Client: The target is bacterial ribonuclease BN: MKLNFLGKGSAFYPVFGNTGAYLRSGSELYLLDCGETIFDTLYRKEDLNSITAVYVILTHLHADHVGSLGTLISYYHCLHGIKVHVIHPESTITQLLTLVGIDPEAYIYLEHLPENRAGLKAEPVPVKHAADMKCYGYLLFDDRECVYYSGDASDVPDEIRTRFLTGSVQRIYQDTSTHDSPDPSHCFYGKLEQWVPMEKRMSVYCMHLDSACEELLTEKGFNIVQI

The starting binder is this nanobody: EVQLVESGGGLVKPGGSLRLSCAASGFTLSSDIMAWFRQAPGKEREFVSKIIPNGNTGYADSVKGRFTISRDNAKNSLYLQMNSLRAEDTAVYYCARLDQTEDYSELIWGQGTLVTVSS

In silico complex, binder last:
């Protein structure tokens, strides 16, 4: 399973674009978040004409994770006749889409990723990020491996840490901040250093970066998602 | 019940042409997204071309300019005109319908028709 990143920045560090990733299996497209910059970047990077099914898996509803979703839905519905599948545990996404003028008939809302040709499964994992909404990371499975995609999360949940250290989760894609805040909404890299042994740090892929910190994180032994 | 029956496959020399047909029954073909896919030996099934209800068409980069999708609404039939055929076009070609009427999308397939491009 290889995630193709479309951006690796935080909402307030636009130089790197909004964090989001996709994978493609034949004519099926699986998108993790759809922030403000994501549709534009995806449009430039992929042959969207060859896609026959689109699944968007949402971590939470902040603007840098949903801001171009309405455009993606309209693009596929109006130009290709394809209904995008919008996957999120919270049905409040349907209210947001109504407010931005998206017809409910233009997409399919589901709480969970349905069976698909890629054999991909996505299990939502509640994470701590912000008090204003429920936020989720995802365990992503195929028949070869399991990876963790944090979304925006101030910490890695204990179950995920245990599974990573014991090898049942092969890689972690983690929201990583350079700021050590007393009430954090993002994961300070020093917290990752506390529990990730040096030999496993290259299996931690930092994303949602809030500064030009790639050299710093690499010196600490971590990997960086690559656009 | 929905049925898709492909025909028109066969053996052709490189540079030649073939026209594939797909007869549809159990639905109005022009109301749905219709597509052609192909599967070469040992490879995954891949997108070739589509036509949507408003008549707009799309093509994989590998076939653009050589293949043309069309339909005949009176005959409820889908076509693929394949020109300038190459050895790499050798595959089983499938007619497909994208069904989006429920909580999920799925492709409904025909049986396939074999195209062999060989000298």
């Amino acid at each position: 399973m290889k995630l193709n990143f479309l951006g690796k920045g935080s909402a307030f560090y636009p130089v790197f674009g909004n964090t989001g990733a996709y994978l493609r299996s034949g004519s099926e497209l699986y998108l993790l978040d759809c922030g403000e910059t994501i549709f534009d970047t995806l449009y430039r990077k992929e042959d969207l004409n060859s896609i026959t099914a689109v699944y968007v898996i949402l971590t939470h509803l902040h603007a840098d994770h949903v801001g171009s979703l309405g455009t993606l839905i309209s693009y596929y519905h109006c130009l290709h006749g394809i209904k995008v599948h919008v996957i999120h545990p919270e049905s409040t996404i349907t209210q947001l889409l109504t407010l931005v003028g998206i017809d409910p008939e233009a997409y399919i809302y589901l709480e969970h990723l349905p069976e698909n040709r890629a054999g991909l499964k996505a299990e939502p994992v509640p994470v701590k990020h912000a008090a204003d909404m429920k936020c989720y990371g995802y365990l992503l499975f195929d028949d070869r491996e399991c990876v963790y995609y944090s979304g925006d999360a101030s910490d890695v949940p204990d179950e995920i840490r245990t599974r990573f250290l014991t090898g049942s989760v092969q890689r972690i894609y983690q929201d990583t901040s350079t700021h050590d805040s007393p009430d954090p909404s993002h994961c300070f890299y020093g917290k990752l250093e506390q529990w990730v042994p040096m030999e496993k740090r290259m299996s931690v892929y930092c994303m949602h970066l809030d500064s030009a910190c790639e050299e710093l994180l690499t010196e600490k032994g971590f990997n960086i998602v690559q656009i | 019940e929905v049925q898709l029956v492909e025909s028109g496959g066969g053996l052709v020399k490189p540079g030649g042409s073939l026209r594939l047909s797909c007869a549809a029954s159990g639905f109005t073909l022009s109301s749905d997204i219709m597509a052609w896919f192909r599967q070469a030996p040992g490879k995954e099934r891949e997108f070739v071309s589509k036509i949507i209800p408003n008549g707009n068409t799309g093509y994989a980069d590998s076939v653009k300019g050589r293949f043309t999708i069309s339909r005949d609404n009176a005959k409820n039939s889908l076509y693929l005109q394949m020109n300038s055929l190459r050895a790499e076009d050798t595959a089983v070609y499938y007619c497909a319908r994208l069904d989006q009427t429920e909580d999920y999308s799925e492709l409904i397939w025909g049986q396939g028709t074999l195209v062999t491009v060989s000298s």

Consultant: Every structure and outcome here is a prediction, with no measurement behind it.

Client: The first trial is Lys50→Trp in the binder's CDR2, numbering sequentially along each chain. What does it do to the interaction?

Consultant: The starting design has no reliable placement, so Lys50 has no assignable partners. The mutation is predicted to loosen the interaction. The variant cannot be placed either, so contacts offer no explanation. The start remains the working design.

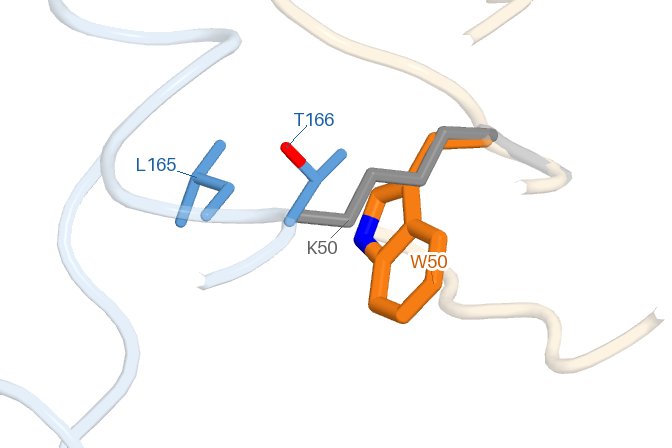
Lys50→Trp near target Leu165 and Thr166, with the old binder laid onto the new pose, the old side chain gray, the new one orange and target residues blue. Here and below, any dashes link polar atoms that lie close in one sampled model; some don't hold up in repeat predictions, and the text doesn't count them.

Client: Does combining Gly58→Tyr in CDR2 with Glu102→Gln, Tyr104→Thr and Leu107→Tyr in CDR3 compromise recognition?

Consultant: Again, the old residues have no dependable contacts. No, predicted recognition improves, and this becomes the working design. A defined interface appears: binder Tyr58 rests against target Asn49 and His80 and hydrogen-bonds to the Leu79 backbone. Binder Tyr107 meets target Thr52 with a hydrogen bond, Thr104 lies against target Pro114 and Asn116, and Gln102 grazes target His85 and Ile108. The tyrosines plausibly help by combining broad rings with hydrogen bonding, but no mutation is isolated.

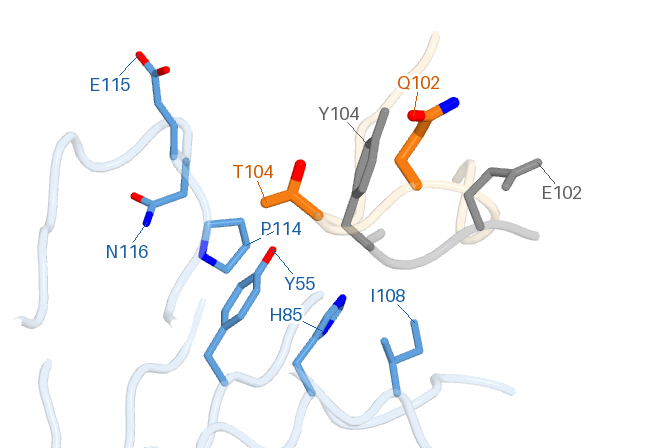
Tyr104→Thr and Glu102→Gln, with target His85, Ile108, Pro114 and Asn116.

Client: Does Gln100→Met in CDR3 leave binding intact?

Consultant: Gln100 hydrogen-bonds to the backbone of target loop residues Gly81 and Lys83. No, the mutation severely impairs predicted binding and is dropped. The binder loses its defined position, probably because methionine, though similar in size, lacks the amide that makes those bonds.

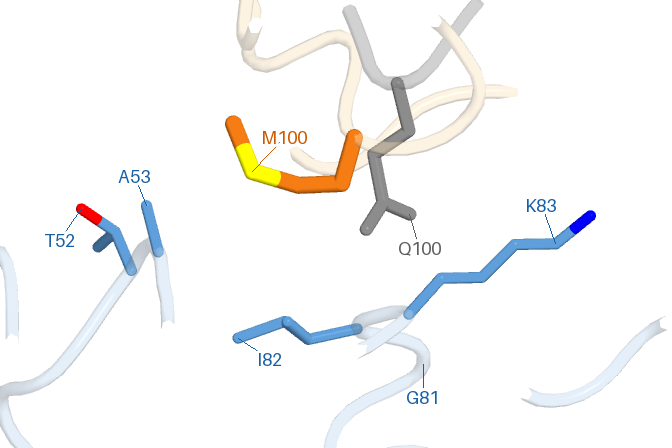
Gln100→Met, with target Gly81, Ile82 and Lys83.

Client: Is Leu98→Ala with Asp103→Ser, both in CDR3, predicted to improve on the working design?

Consultant: Leu98 brushes target Thr52 and Ile82. Asp103 lies against target Leu110 and Pro114 and has a backbone hydrogen bond to His85. No, this is a large predicted step backward, and it is discarded. No clear pose remains. Shortening both side chains may remove support for the loop, though either could be responsible.

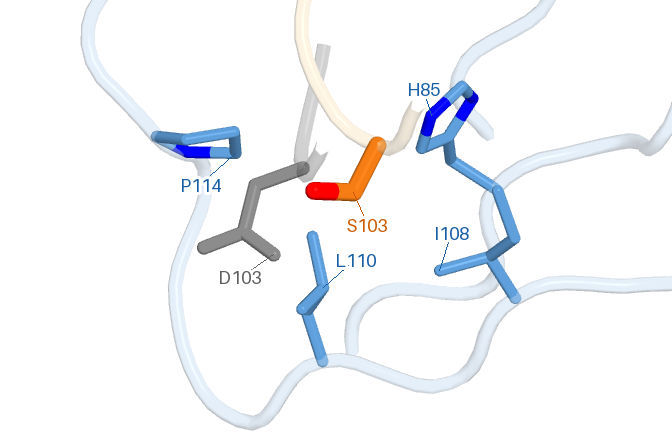
Asp103→Ser laid onto the earlier pose, with target His85, Leu110 and Pro114.

Client: Tell me whether the Thr104→Trp variant gains or loses affinity.

Consultant: Thr104, in CDR3, sits against target loop residues Pro114 and Asn116. The variant loses a great deal of predicted affinity, so threonine stays. The binder no longer settles on the target, suggesting that a bulky indole fits poorly beside this loop.

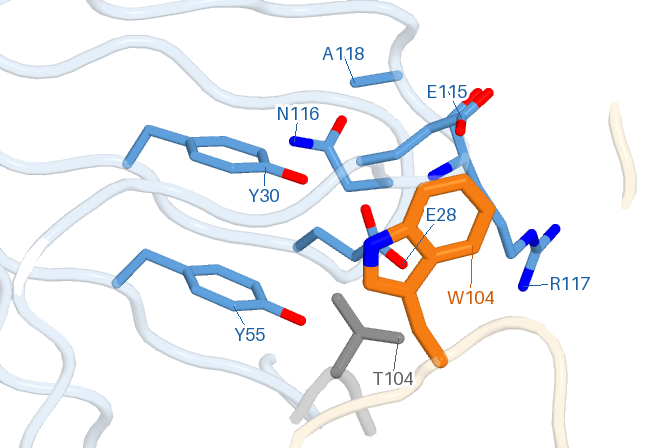
Thr104→Trp laid onto the earlier pose, with target Tyr55, Glu115, Asn116 and Arg117.

Client: True or false: Asp103→Tyr, Thr104→Glu, Ser105→Thr and Tyr107→Leu together would cost some binding.

Consultant: In this CDR3 stretch, Asp103 and Thr104 flank target Pro114, Ser105 has a backbone hydrogen bond to target Tyr55, and Tyr107 bonds to target Thr52. True, much of the predicted binding is lost, and the set is rejected. No new contacts can be trusted. Added bulk, relocated charge or the missing tyrosine hydroxyl could each contribute.

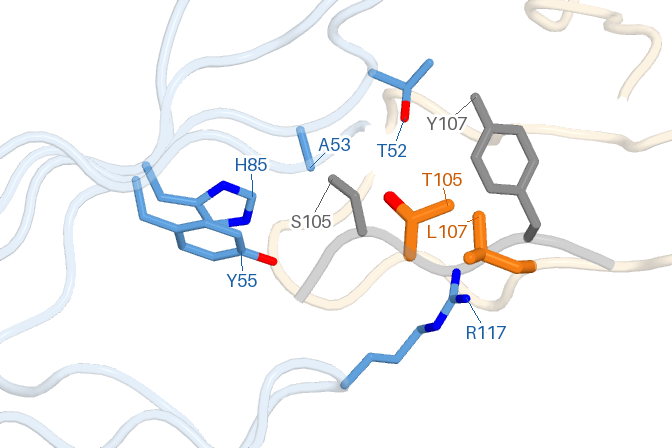
Tyr107→Leu and Ser105→Thr laid onto the earlier pose, with target Thr52, Ala53 and Tyr55.

Client: Say what Ser105→Thr with Tyr107→Ile does to the interaction.

Consultant: The old residues bond to target Tyr55 and Thr52, respectively. The pair greatly tightens the modelled interaction and enters the working design. Binder Thr105 keeps the backbone bond to target Tyr55, adds one to Arg117 and nestles against Ala53, while binder Ile107 only skims target Ser27 and Thr52. Elsewhere, binder Leu98 gains packing with target Thr52 and Thr104 with target Arg117, although Asp103 slips off target Pro114. Threonine's extra methyl may fill a small space by the target strand, but the mutations share the result.

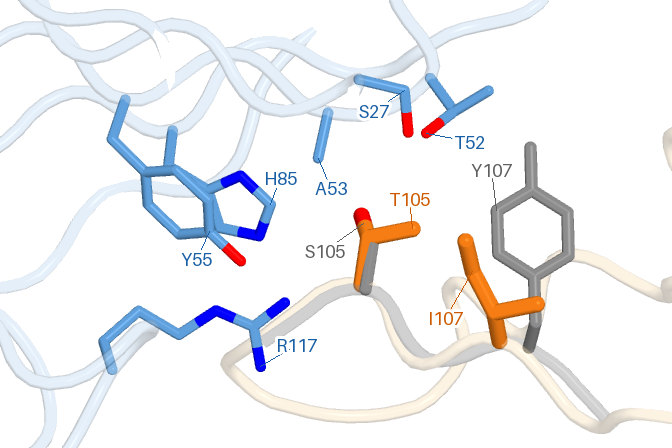
Ser105→Thr and Tyr107→Ile, with target Thr52, Ala53, Tyr55 and Arg117.

Client: Do Ile52→Leu and Tyr58→Gly in CDR2 compromise recognition?

Consultant: Binder Ile52 leans on target His80, while Tyr58 covers target Asn49, Leu79 and His80 and bonds to the Leu79 backbone. Yes, predicted recognition is badly compromised, and neither is kept. Leu52 still reaches target His80, but Gly58 makes no lasting contact. Losing the ring and its hydrogen bond is a likely cost, though leucine may also contribute.

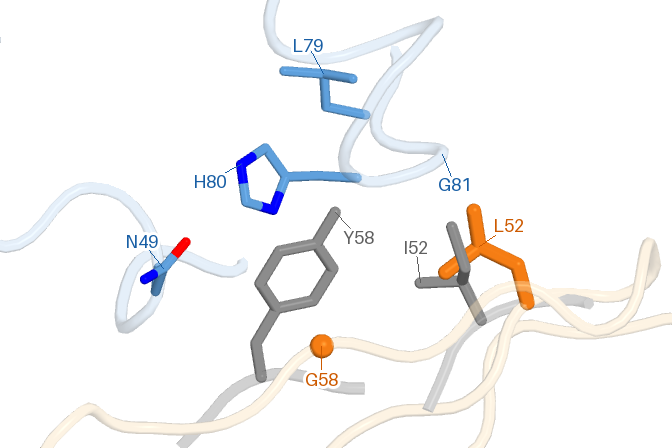
Ile52→Leu and Tyr58→Gly, with target Asn49, Leu79 and His80.

Client: Do Ile33→Asn, Tyr58→Asp, Gln100→Tyr and Thr105→Arg leave binding intact?

Consultant: Ile33, in CDR1, rests on target Gly81 and Ile82. Tyr58 and Gln100 grip the target from Leu79 to Lys83, and Thr105 meets target Ala53, Tyr55 and Arg117. No, computed binding is heavily impaired, and the working design stands. The variant has no credible pose, perhaps because packing and hydrogen bonds are disturbed across all three binder loops at once.

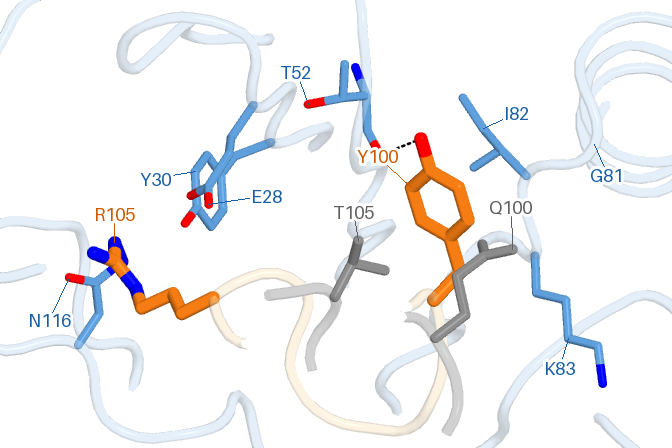
Gln100→Tyr and Thr105→Arg, with target Glu28, Thr52, Gly81 and Lys83.

Client: Is Lys50→Leu with Thr105→Ile predicted to be an improvement?

Consultant: Binder Lys50 now hydrogen-bonds to the backbone of target Asn49 and Ile51, and both bonds to and presses against His80. Thr105 fits against target Ala53. No, the prediction is a major step backward, so both are dropped. The pose becomes uncertain. Leucine cannot replace lysine's hydrogen bonds, and isoleucine may crowd the target strand; either could explain the loss.

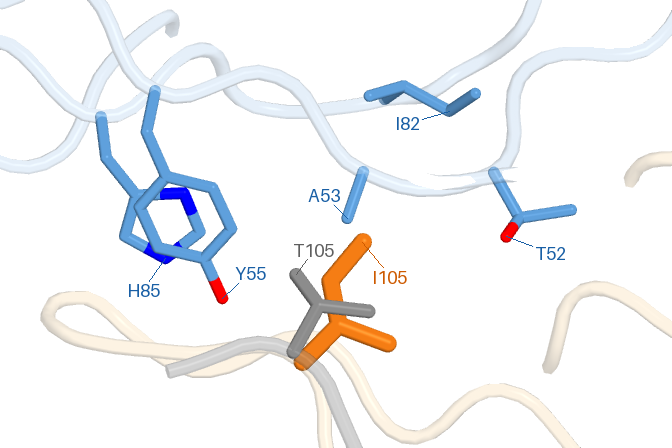
Thr105→Ile laid onto the earlier pose, with target Ala53, Tyr55 and Ile82.

Client: Tell me whether Ile52→Leu alone gains or loses affinity.

Consultant: Binder Ile52 contacts target His80. The variant loses predicted affinity and is set aside. Leucine touches the same histidine, so the contacts don't explain it, though its different branching may fit less well. The larger loss when Tyr58→Gly accompanies it suggests that the tyrosine matters in its own right.

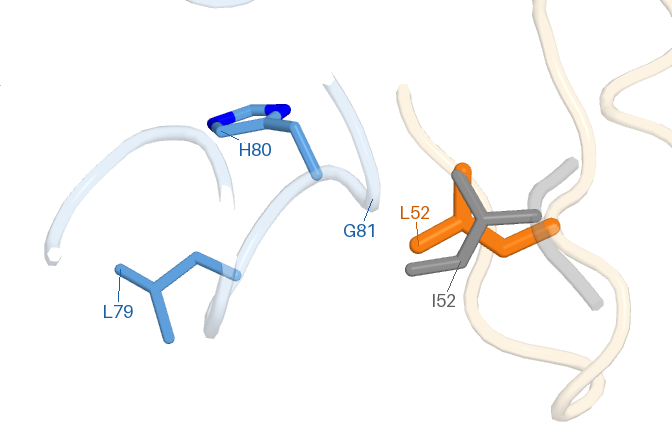
Ile52→Leu, with target Leu79, His80 and Gly81.

Client: True or false: Ile52→Trp with Tyr58→Arg would cost some binding.

Consultant: Both old residues lie against target His80 at a helix end, and Tyr58 also holds target Asn49 and Leu79. True, predicted binding falls sharply, and the pair is rejected. No reliable pose survives. Tryptophan may be too large here, and flexible, charged arginine may be a poor substitute for the ring.

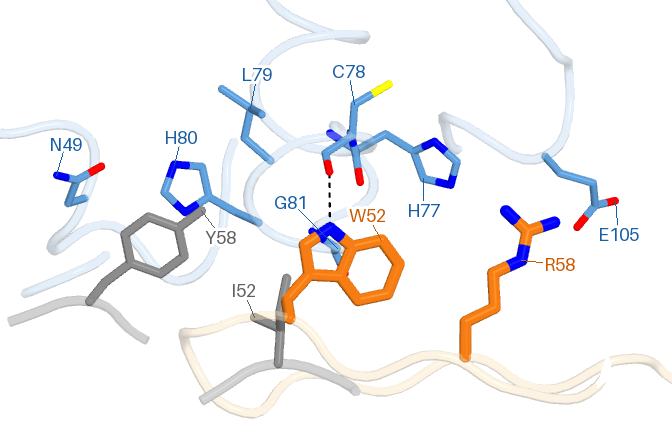
Ile52→Trp and Tyr58→Arg, with target Asn49, Leu79 and His80.

Client: What do Ile52→Ala and Asn56→Leu in CDR2 do to the interaction?

Consultant: Ile52 sits on target His80, while Asn56 hardly reaches target Leu79. They tighten the predicted interaction and join the working design. Ala52 retains the contact with target His80, Leu56 settles against target Leu79, and binder Asn54 gains a hydrogen bond to the target's Cys78 backbone. Pairing two leucines plausibly buries nonpolar surface, and alanine may let the loop approach more closely, but neither is tested alone.

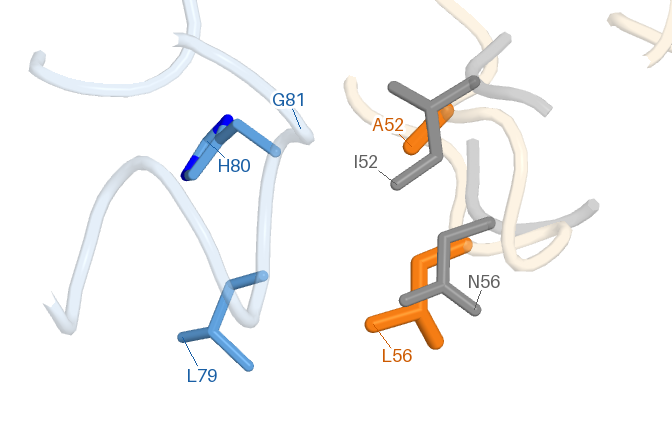
Ile52→Ala and Asn56→Leu, with target Leu79, His80 and Gly81.

Client: Does Ile107→Tyr in CDR3 compromise recognition?

Consultant: Ile107 makes only glancing contact with target Thr52. No, predicted recognition improves, and the mutation is kept. Tyr107 hydrogen-bonds to target Glu28 and Thr52 and lies against both, as well as Arg117. Binder Gln100 gains packing with target Ile82 and Lys83, and framework Phe47 trades target Asn49 for Thr52. Binder Phe37 and Thr104 lose packing with target Ser27 and Arg117, respectively.

Tyrosine's reach and hydroxyl seem to suit this polar patch. That hints that Ser105→Thr drives the earlier paired gain, although CDR2 differs between the comparisons.

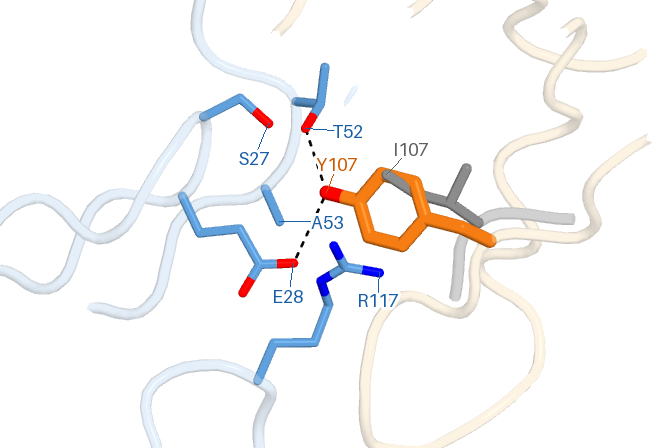
Ile107→Tyr, with target Glu28, Thr52 and Arg117.

Client: Which design is best overall?

Consultant: This last working design has a confidently modelled interface and is predicted to bind far better than the start. It carries Ile52→Ala, Asn56→Leu, Gly58→Tyr, Glu102→Gln, Tyr104→Thr, Ser105→Thr and Leu107→Tyr.

Its sequence is: EVQLVESGGGLVKPGGSLRLSCAASGFTLSSDIMAWFRQAPGKEREFVSKIAPNGLTYYADSVKGRFTISRDNAKNSLYLQMNSLRAEDTAVYYCARLDQTQDTTEYIWGQGTLVTVSS

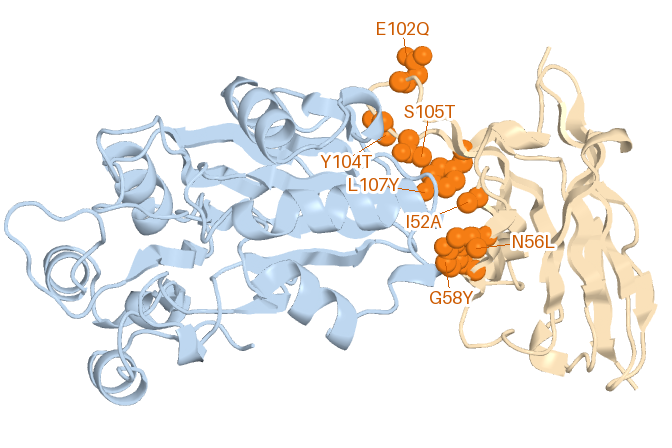
The final complex, with the target pale blue, the binder pale orange and side chains that differ from the start as orange spheres.

Client: What does this target want from a binder?

Consultant: The predictions favor hydrogen bonds to exposed target backbone, surrounded by snug packing. Around target Asn49 and the stretch from Cys78 to Lys83, that means the binder's Lys50 amine, Tyr58 ring and hydroxyl, and Gln100 amide, supported by nonpolar Ile33 and by small Ala52 paired with Leu56.

Further along CDR3, they favor compact residues: Asp103 by target His85, Thr104 bonding to the target's Glu115 backbone, and Thr105 by target Ala53 and Tyr55. Tyrosine is preferred to isoleucine at binder position 107, where it bridges target Glu28 and Thr52.

They argue against methionine at binder position 100, tryptophan at 104, leucine at 52 and losing the ring at 58. Replacing Lys50 with leucine, trimming Leu98 and Asp103, or going larger than threonine at 105 also looks risky, though that evidence comes only from combined mutations.